# Single-residue changes in a minibinder against a MarR-type protein

The binder covers a surface of a bacterial HTH marR-type domain-containing protein that runs from a helical patch to neighboring strands and their connecting loop. Arginines and lysines are plentiful there, alongside a histidine, a proline and a methionine. The binder is a 69-residue minibinder with two helices joined by a loop. All structures and binding outcomes here are computed predictions, not laboratory measurements.

Target sequence: MAADPETLTDLFANETLGAPENAVGFVLWRVLHRYVREVDRALEPVDLTHLQFTALALAAWMARSGEAVTQTDLARFGDIHPMQVSLLLKALEAKGMVRRSRHASDTRAKLIEVTDAGVAALRKAMPLAIEVQHRLFGREGQPGGPLLAALLATDLGDKPATEREGARKTHRRPTTPRGG

Starting binder sequence: NERKRRIRREYSQQQDQLWEEYLEAVDEVYAATEDDDDEEEEDRLLMEAEQQYDQQEQQLFQLYLQALQ

In silico complex, binder last:
Amino acid sequence: MAADPETLTDLFANETLGAPENAVGFVLWRVLHRYVREVDRALEPVDLTHLQFTALALAAWMARSGEAVTQTDLARFGDIHPMQVSLLLKALEAKGMVRRSRHASDTRAKLIEVTDAGVAALRKAMPLAIEVQHRLFGREGQPGGPLLAALLATDLGDKPATEREGARKTHRRPTTPRGG
Amino acid sequence: NERKRRIRREYSQQQDQLWEEYLEAVDEVYAATEDDDDEEEEDRLLMEAEQQYDQQEQQLFQLYLQALQ
């Protein structure tokens, strides 16, 4: 049978942070789900999910250097499990937005190339995703804003994540400690 | 306290190392499947690598909990 309300009240009063809005993890979970839902809706006309758009955009970003981009590079940079990356890239390849290949001289590398169709999709998708960001996060989430600054401080310590080489999901995630 | 901060720091470092080892195992899968287009075998091997990573992460987490008491 279900727990009674008094038992539940005692649980939150004595054994937690008191209320869900005091738990940064829960608030982040809610904000992320709303953001993802809104981007998914905004990108329907361009035939991309939020995750497909993210993978495509990251692949395009990494390719700017002129260096070959591998599936493992994408997993590392995006902090995305390799199996999920593989599924996302298969979907994008089926849509003609990426092409996968093998490098002739690095047999362990499975390369990702963003196609002209992929670039065209990004040109349509990027303004739509940016509009969602502006609507949900406002000025505080823009470059230089306090929301983005706080998230960056939690994720890393010195540079935007897009400039780092490796995935960083745990320790050494740089912070800007206030205390000594 | 300082003991717990050290234990958390070591756990984070071990998580990072395990993640990098997992990515290396994935590269080995791609190398092993390079000569055929058998995406079913590639997917199976990727799933096995992920399952091994999940098991190792779970074991690491239990050791961490024991160290914290």

Each step makes one change to the reference, the best design so far, which is initially the starting binder. Changes always refer to binder residues.

## Step 1: W19Y

W19, in helix 1, rests against target H81 and K169. For W19Y, predicted binding to the target is lower. The model finds no reliable pose, so there are no new contacts to interpret. The smaller tyrosine ring may cover this site less well than the indole.

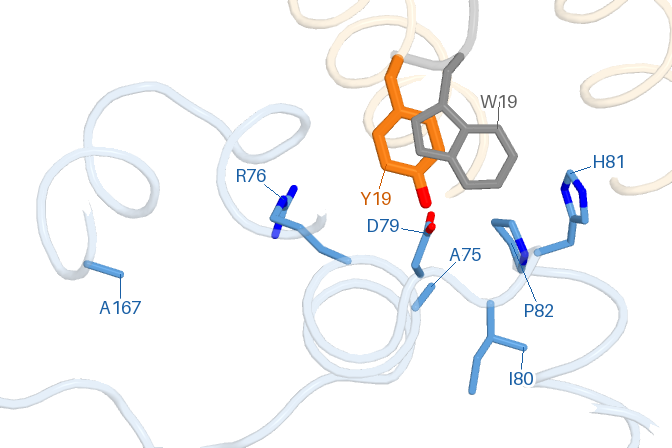
W19Y near target D79, I80 and H81, with the old side chain gray, the new one orange and target residues blue. Here and below, any dashes link polar atoms that lie close in one sampled model; the description keeps to bonds found in a majority of the models.

## Step 2: L23Y

L23, in helix 1, nestles among target T72, R76 and P82. L23Y appears detrimental to predicted binding. The complex cannot be placed with confidence, possibly because a long, rigid ring does not fit the space leucine fills.

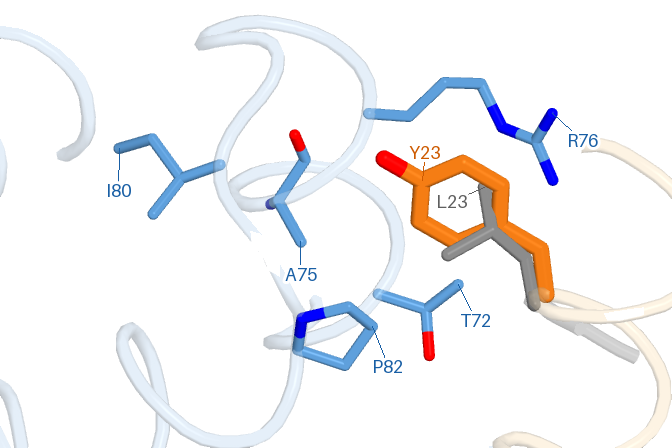
L23Y with target T72, R76 and P82.

## Step 3: D16N

D16, in helix 1, only grazes T170 and H171 in the target's C-terminal tail. Predicted affinity following D16N turns out about the same. The pose shifts and N16 brushes target residues K169 through R172, but neither side chain makes a firm contact. The starting binder remains the reference.

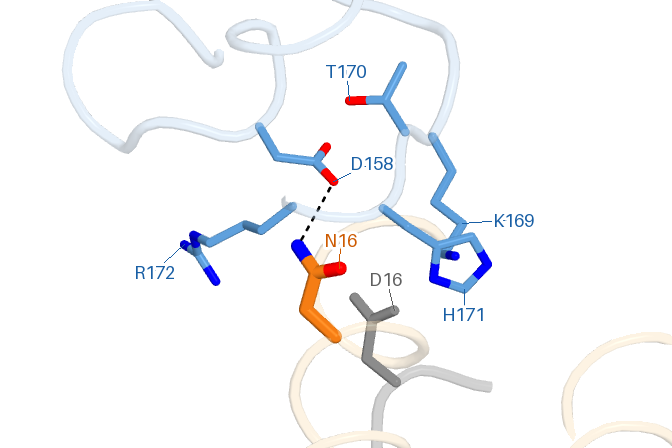
D16N with target K169, T170, H171 and R172.

## Step 4: E20W

E20, in helix 1, forms a salt bridge with target R76. For E20W, modelled binding is lower. No dependable pose emerges. Tryptophan removes the complementary charge and adds bulk, and either could be responsible.

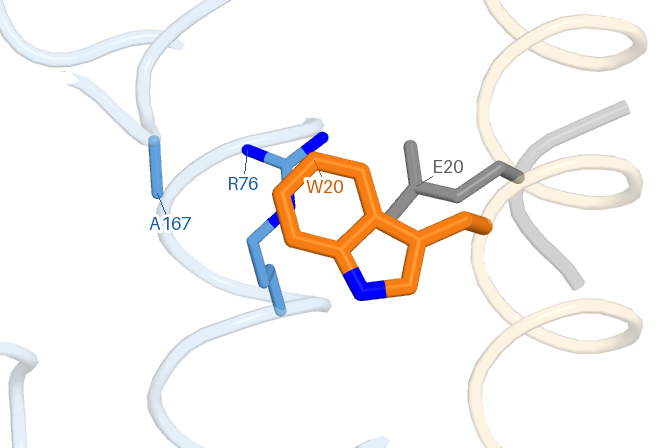
E20W with target R76 and A167.

## Step 5: Q13M

Q13, in helix 1, has no persistent contact with the target. Q13M appears inconsequential for predicted binding. Methionine also finds no partner, which probably explains the indifference, although binder E34 stops resting against target T107. The change is not kept.

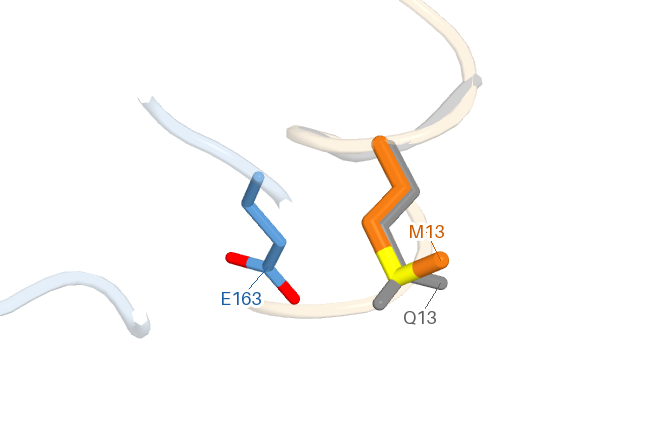
Q13M near target E163, with the old binder laid onto the new pose.

## Step 6: E50Q

E50, in helix 2, makes only glancing contact with target H81 and M83. Computed affinity following E50Q turns out higher, and this design becomes the reference. Q50 settles against H81 and binder W19 gains contact with target D79, while binder E34 loses its close contact with target R102. A neutral amide may sit more easily here than a carboxylate, which is costly to shield from water.

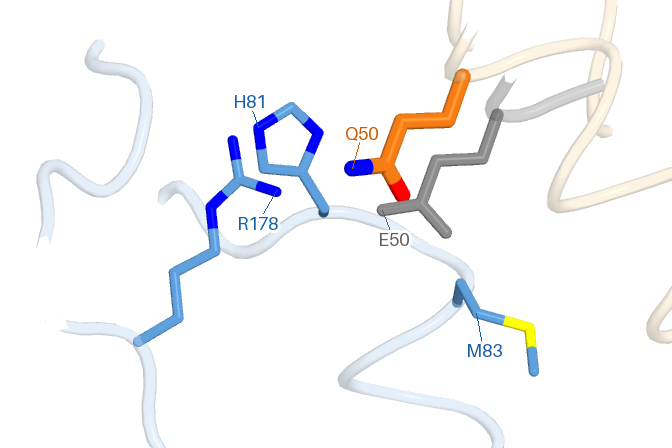
E50Q with target H81 and M83.

## Step 7: W19F

In the current reference, W19 lies against target D79, I80, H81 and H171. For W19F, predicted binding is lower. F19 contacts P174 in the target's tail instead. Binder Y22 loses its hydrogen bond to H81, though V26 gains contact with target T72. Both smaller aromatics fare worse than tryptophan, suggesting that its broad ring is needed to span the target loop.

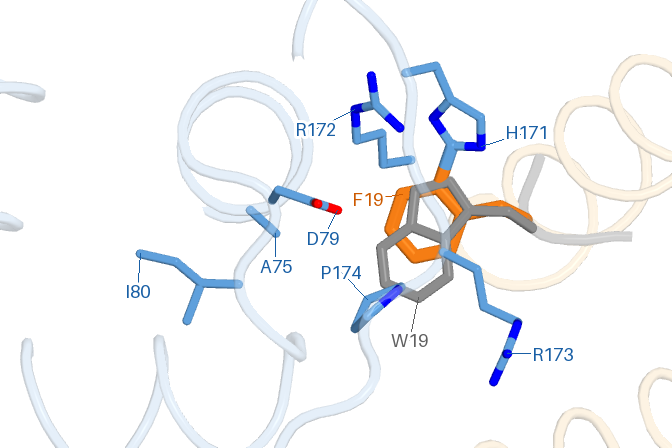
W19F with target D79, I80, H171 and P174.

## Step 8: Y30W

Y30, in helix 1, hydrogen bonds to target Q71, has a backbone hydrogen bond with R102 and leans on K110. Y30W appears detrimental to modelled binding. W30 keeps the backbone bond and touches Q71, T72, P82 and K110, but no longer hydrogen bonds to Q71. The binder's E34 hydrogen bond to T107 also disappears, as do the salt bridges from E39 to R100 and E42 to R102. The larger ring may displace this polar network.

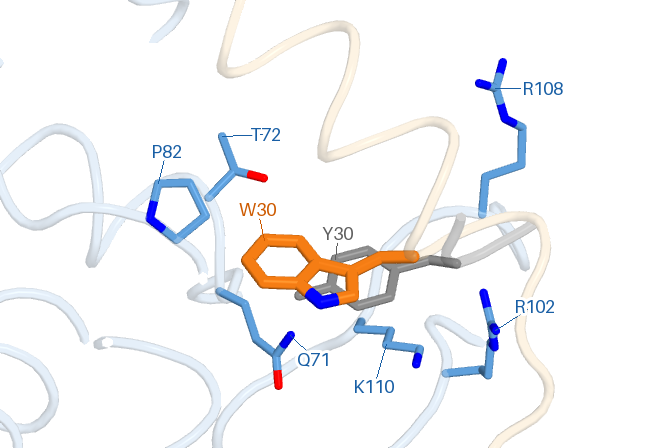
Y30W with target Q71, T72, P82, R102 and K110.

## Step 9: Q50R

Q50 rests against target H81. Predicted affinity following Q50R turns out lower. Arginine still touches H81, but binder Y22 loses its hydrogen bond to that histidine and binder E42 loses close contact with target K110. Glutamine outperforms both charged residues, so the site seems to prefer a neutral side chain of moderate length.

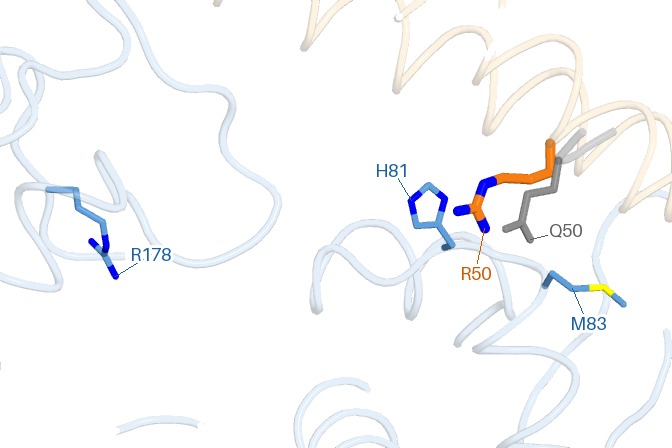
Q50R with target H81 and M83.

## Step 10: E34A

E34, at the end of helix 1, touches target T107 and hydrogen bonds to it. For E34A, predicted binding is higher, and the change is carried forward with E50Q. Alanine only skims target R102 and T107, so the contacts do not explain the gain. Its small size and preference for helices may help.

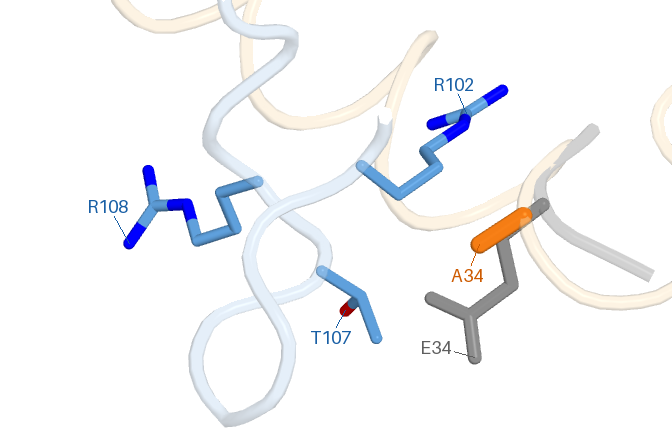
E34A with target R102, T107 and R108.

## Step 11: Y30P

Y30 retains its links to target Q71, R102 and K110. Y30P appears detrimental to computed binding. P30 merely brushes target R108. Binder A31 takes over the backbone bond with R102 and the contact with K110, while binder E42 loses its salt bridge to R102 and its close contact with K110. Proline removes the ring and probably distorts the helix. As with tryptophan, replacing this tyrosine unsettles nearby charge pairs.

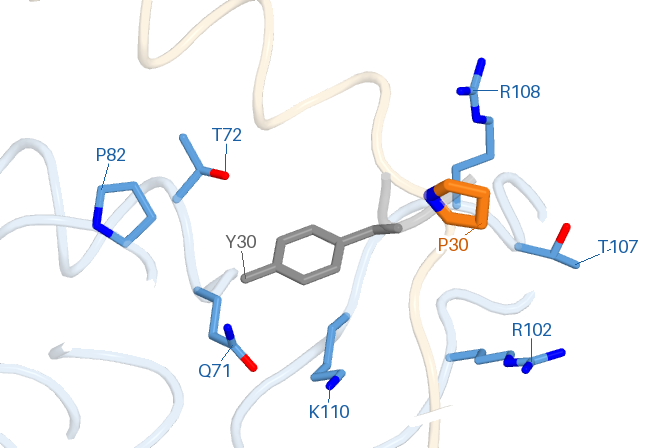
Y30P with target Q71, R102, R108 and K110.

## Step 12: Q15E

Q15, in helix 1, has a marginal contact with R178 in the target's tail. Predicted affinity following Q15E turns out essentially unchanged. E15 finds no lasting partner, so the added charge probably contributes little. The reference stays as it is.

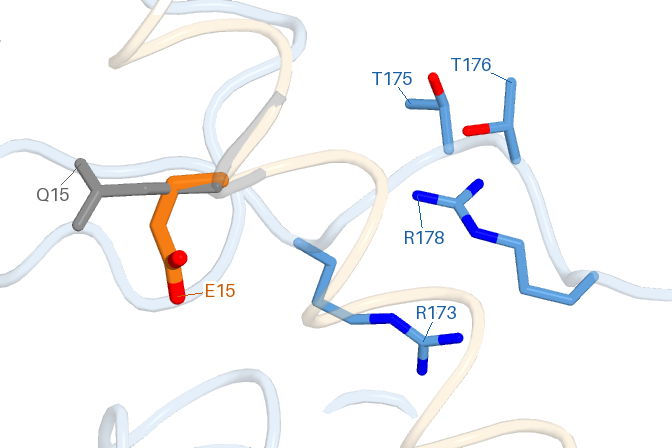
Q15E with target R173, T175, T176 and R178.

## Step 13: D16N

In the reference carrying E50Q+E34A, D16 forms a salt bridge with R173 in the target's tail. For D16N, modelled binding is higher, and the change joins the reference. N16 has no stable target contact, but binder D27 gains a salt bridge to target R108 and binder A31 meets T107. Releasing the tail may let helix 1 settle against that loop. This would also fit step 3, where there is no salt bridge to release and the change makes little difference.

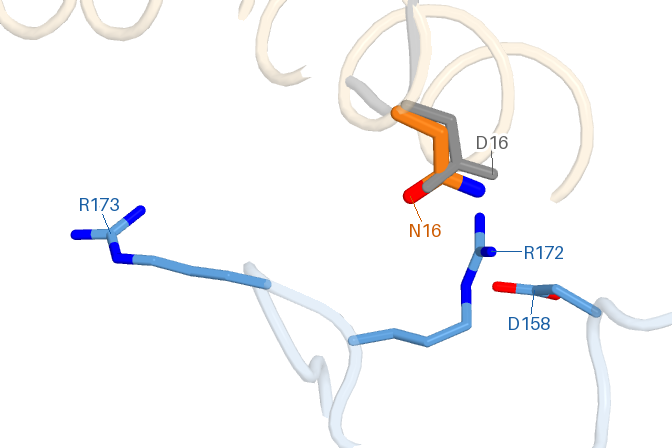
D16N with target D158, R172 and R173.

## Step 14: D54E

D54, in helix 2, sits at the edge of contact with target H81. D54E appears inconsequential for predicted binding and is not kept. The longer acid still only grazes H81, consistent with a peripheral position.

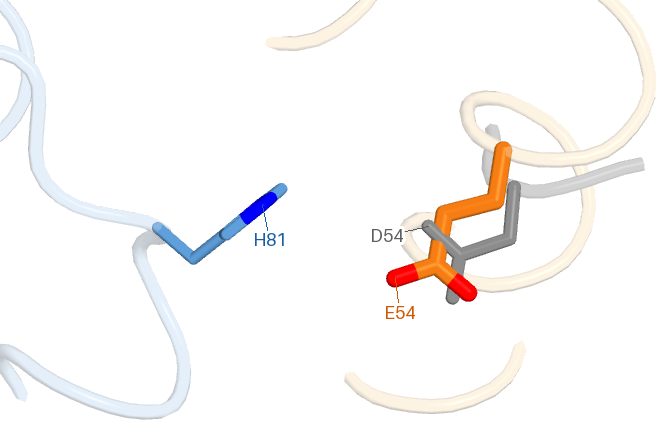
D54E with target H81.

## Step 15: D37N

D37, in the binder's loop, forms a salt bridge with target R102. Computed affinity following D37N turns out about the same, so aspartate stays. N37 touches R102 only lightly, and binder E39 loses close contact with target K90. The bridge seems dispensable, perhaps because binder E42 can also pair with R102.

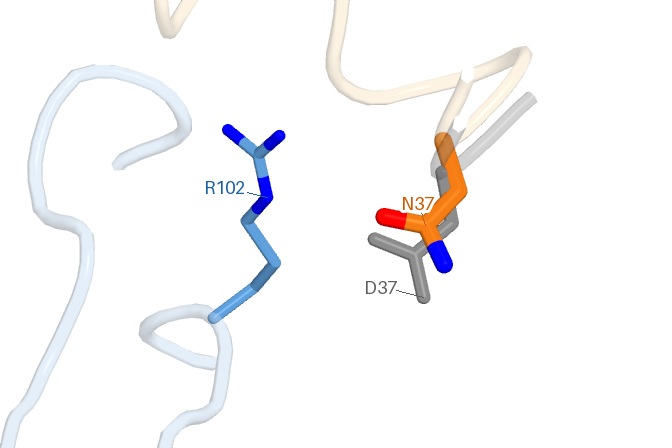
D37N with target R102.

## Step 16: Y22F

Y22, in helix 1, hydrogen bonds to target H81 and lies against H81 and P82. For Y22F, predicted binding is far lower. F22 keeps only the P82 contact, which binder W19 now shares. Farther along the helix, binder D27 and E28 lose their salt bridges to target R108. Because the change removes only a hydroxyl, its bond to H81 probably helps position the whole helix.

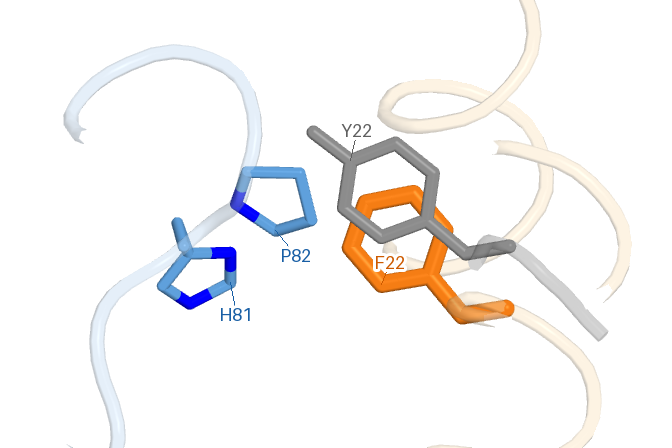
Y22F with target H81 and P82.

## Step 17: D27E

D27, in helix 1, touches target T72 and R108, with a hydrogen bond to the first and a salt bridge to the second. D27E appears beneficial to predicted binding and enters the reference. E27 keeps both contacts and the salt bridge but gives up the hydrogen bond. Binder Y30 also loses close contact with target Q71, and E39 with K90. The extra methylene may allow a less strained reach to R108, though the contacts alone do not account for the gain.

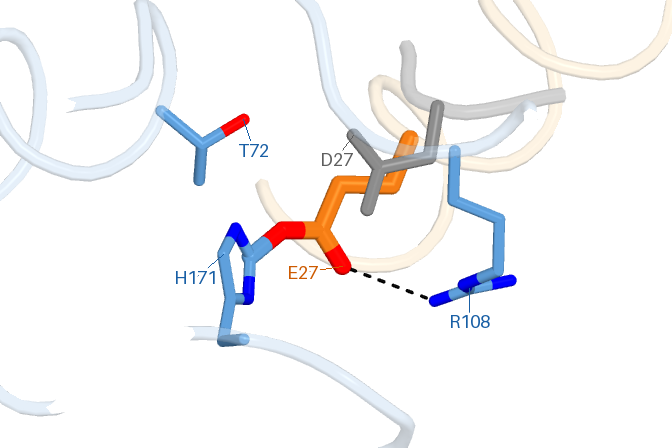
D27E with target T72 and R108.

## Step 18: T33Y

T33, late in helix 1, is in faint contact with target R102. Modelled affinity following T33Y turns out lower. Y33 makes a backbone hydrogen bond with R102 and binder M47 reaches target M83, but binder Y30 loses close contact with R108, and E42 with K110. The added ring may crowd these neighbors.

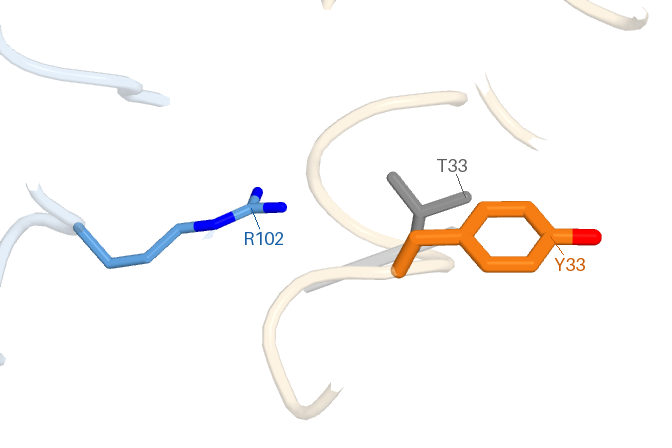
T33Y with target R102.

## The best design

The best design carries D16N+D27E+E34A+E50Q. Its predicted binding is far better than that of the starting binder, and its interface is modelled with confidence.

Final binder sequence: NERKRRIRREYSQQQNQLWEEYLEAVEEVYAATADDDDEEEEDRLLMEAQQQYDQQEQQLFQLYLQALQ

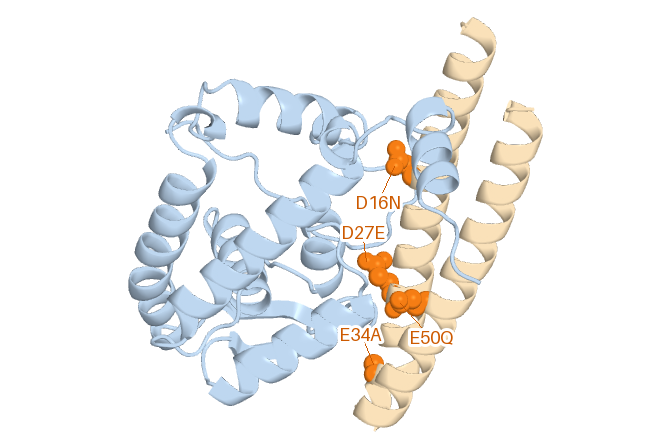
The whole final complex, with the target pale blue, the binder pale orange and side chains that differ from the start as orange spheres.

## What the target wants from a binder

Around target D79 to P82, the predictions favor tryptophan at binder position 19, leucine at 23 and a neutral glutamine at 50. They especially favor tyrosine at 22, whose hydroxyl bonds to H81. Binder V26, L46 and Y53 add contacts with P82, M83 and H81 respectively, although these positions are untested.

The target's basic residues are met by acids. Binder E20 pairs with R76, and E24 and E27 with R108, with glutamate favored over aspartate at 27. In helix 2, the untested E39, E42 and D43 pair with K90, R100, R102 and K110. Near the target's T107 loop, the predictions favor tyrosine at 30 and small residues at 33 and 34.

The predictions argue against smaller rings at 19, loss of the hydroxyl at 22, bulky aromatics at 20, 23 or 33, tryptophan or proline at 30, and charge at 50. Positions 13, 15, 37 and 54 tolerate the changes tried. Reaching for the target's tail brings no predicted benefit, and position 16 does as well or better with a neutral asparagine.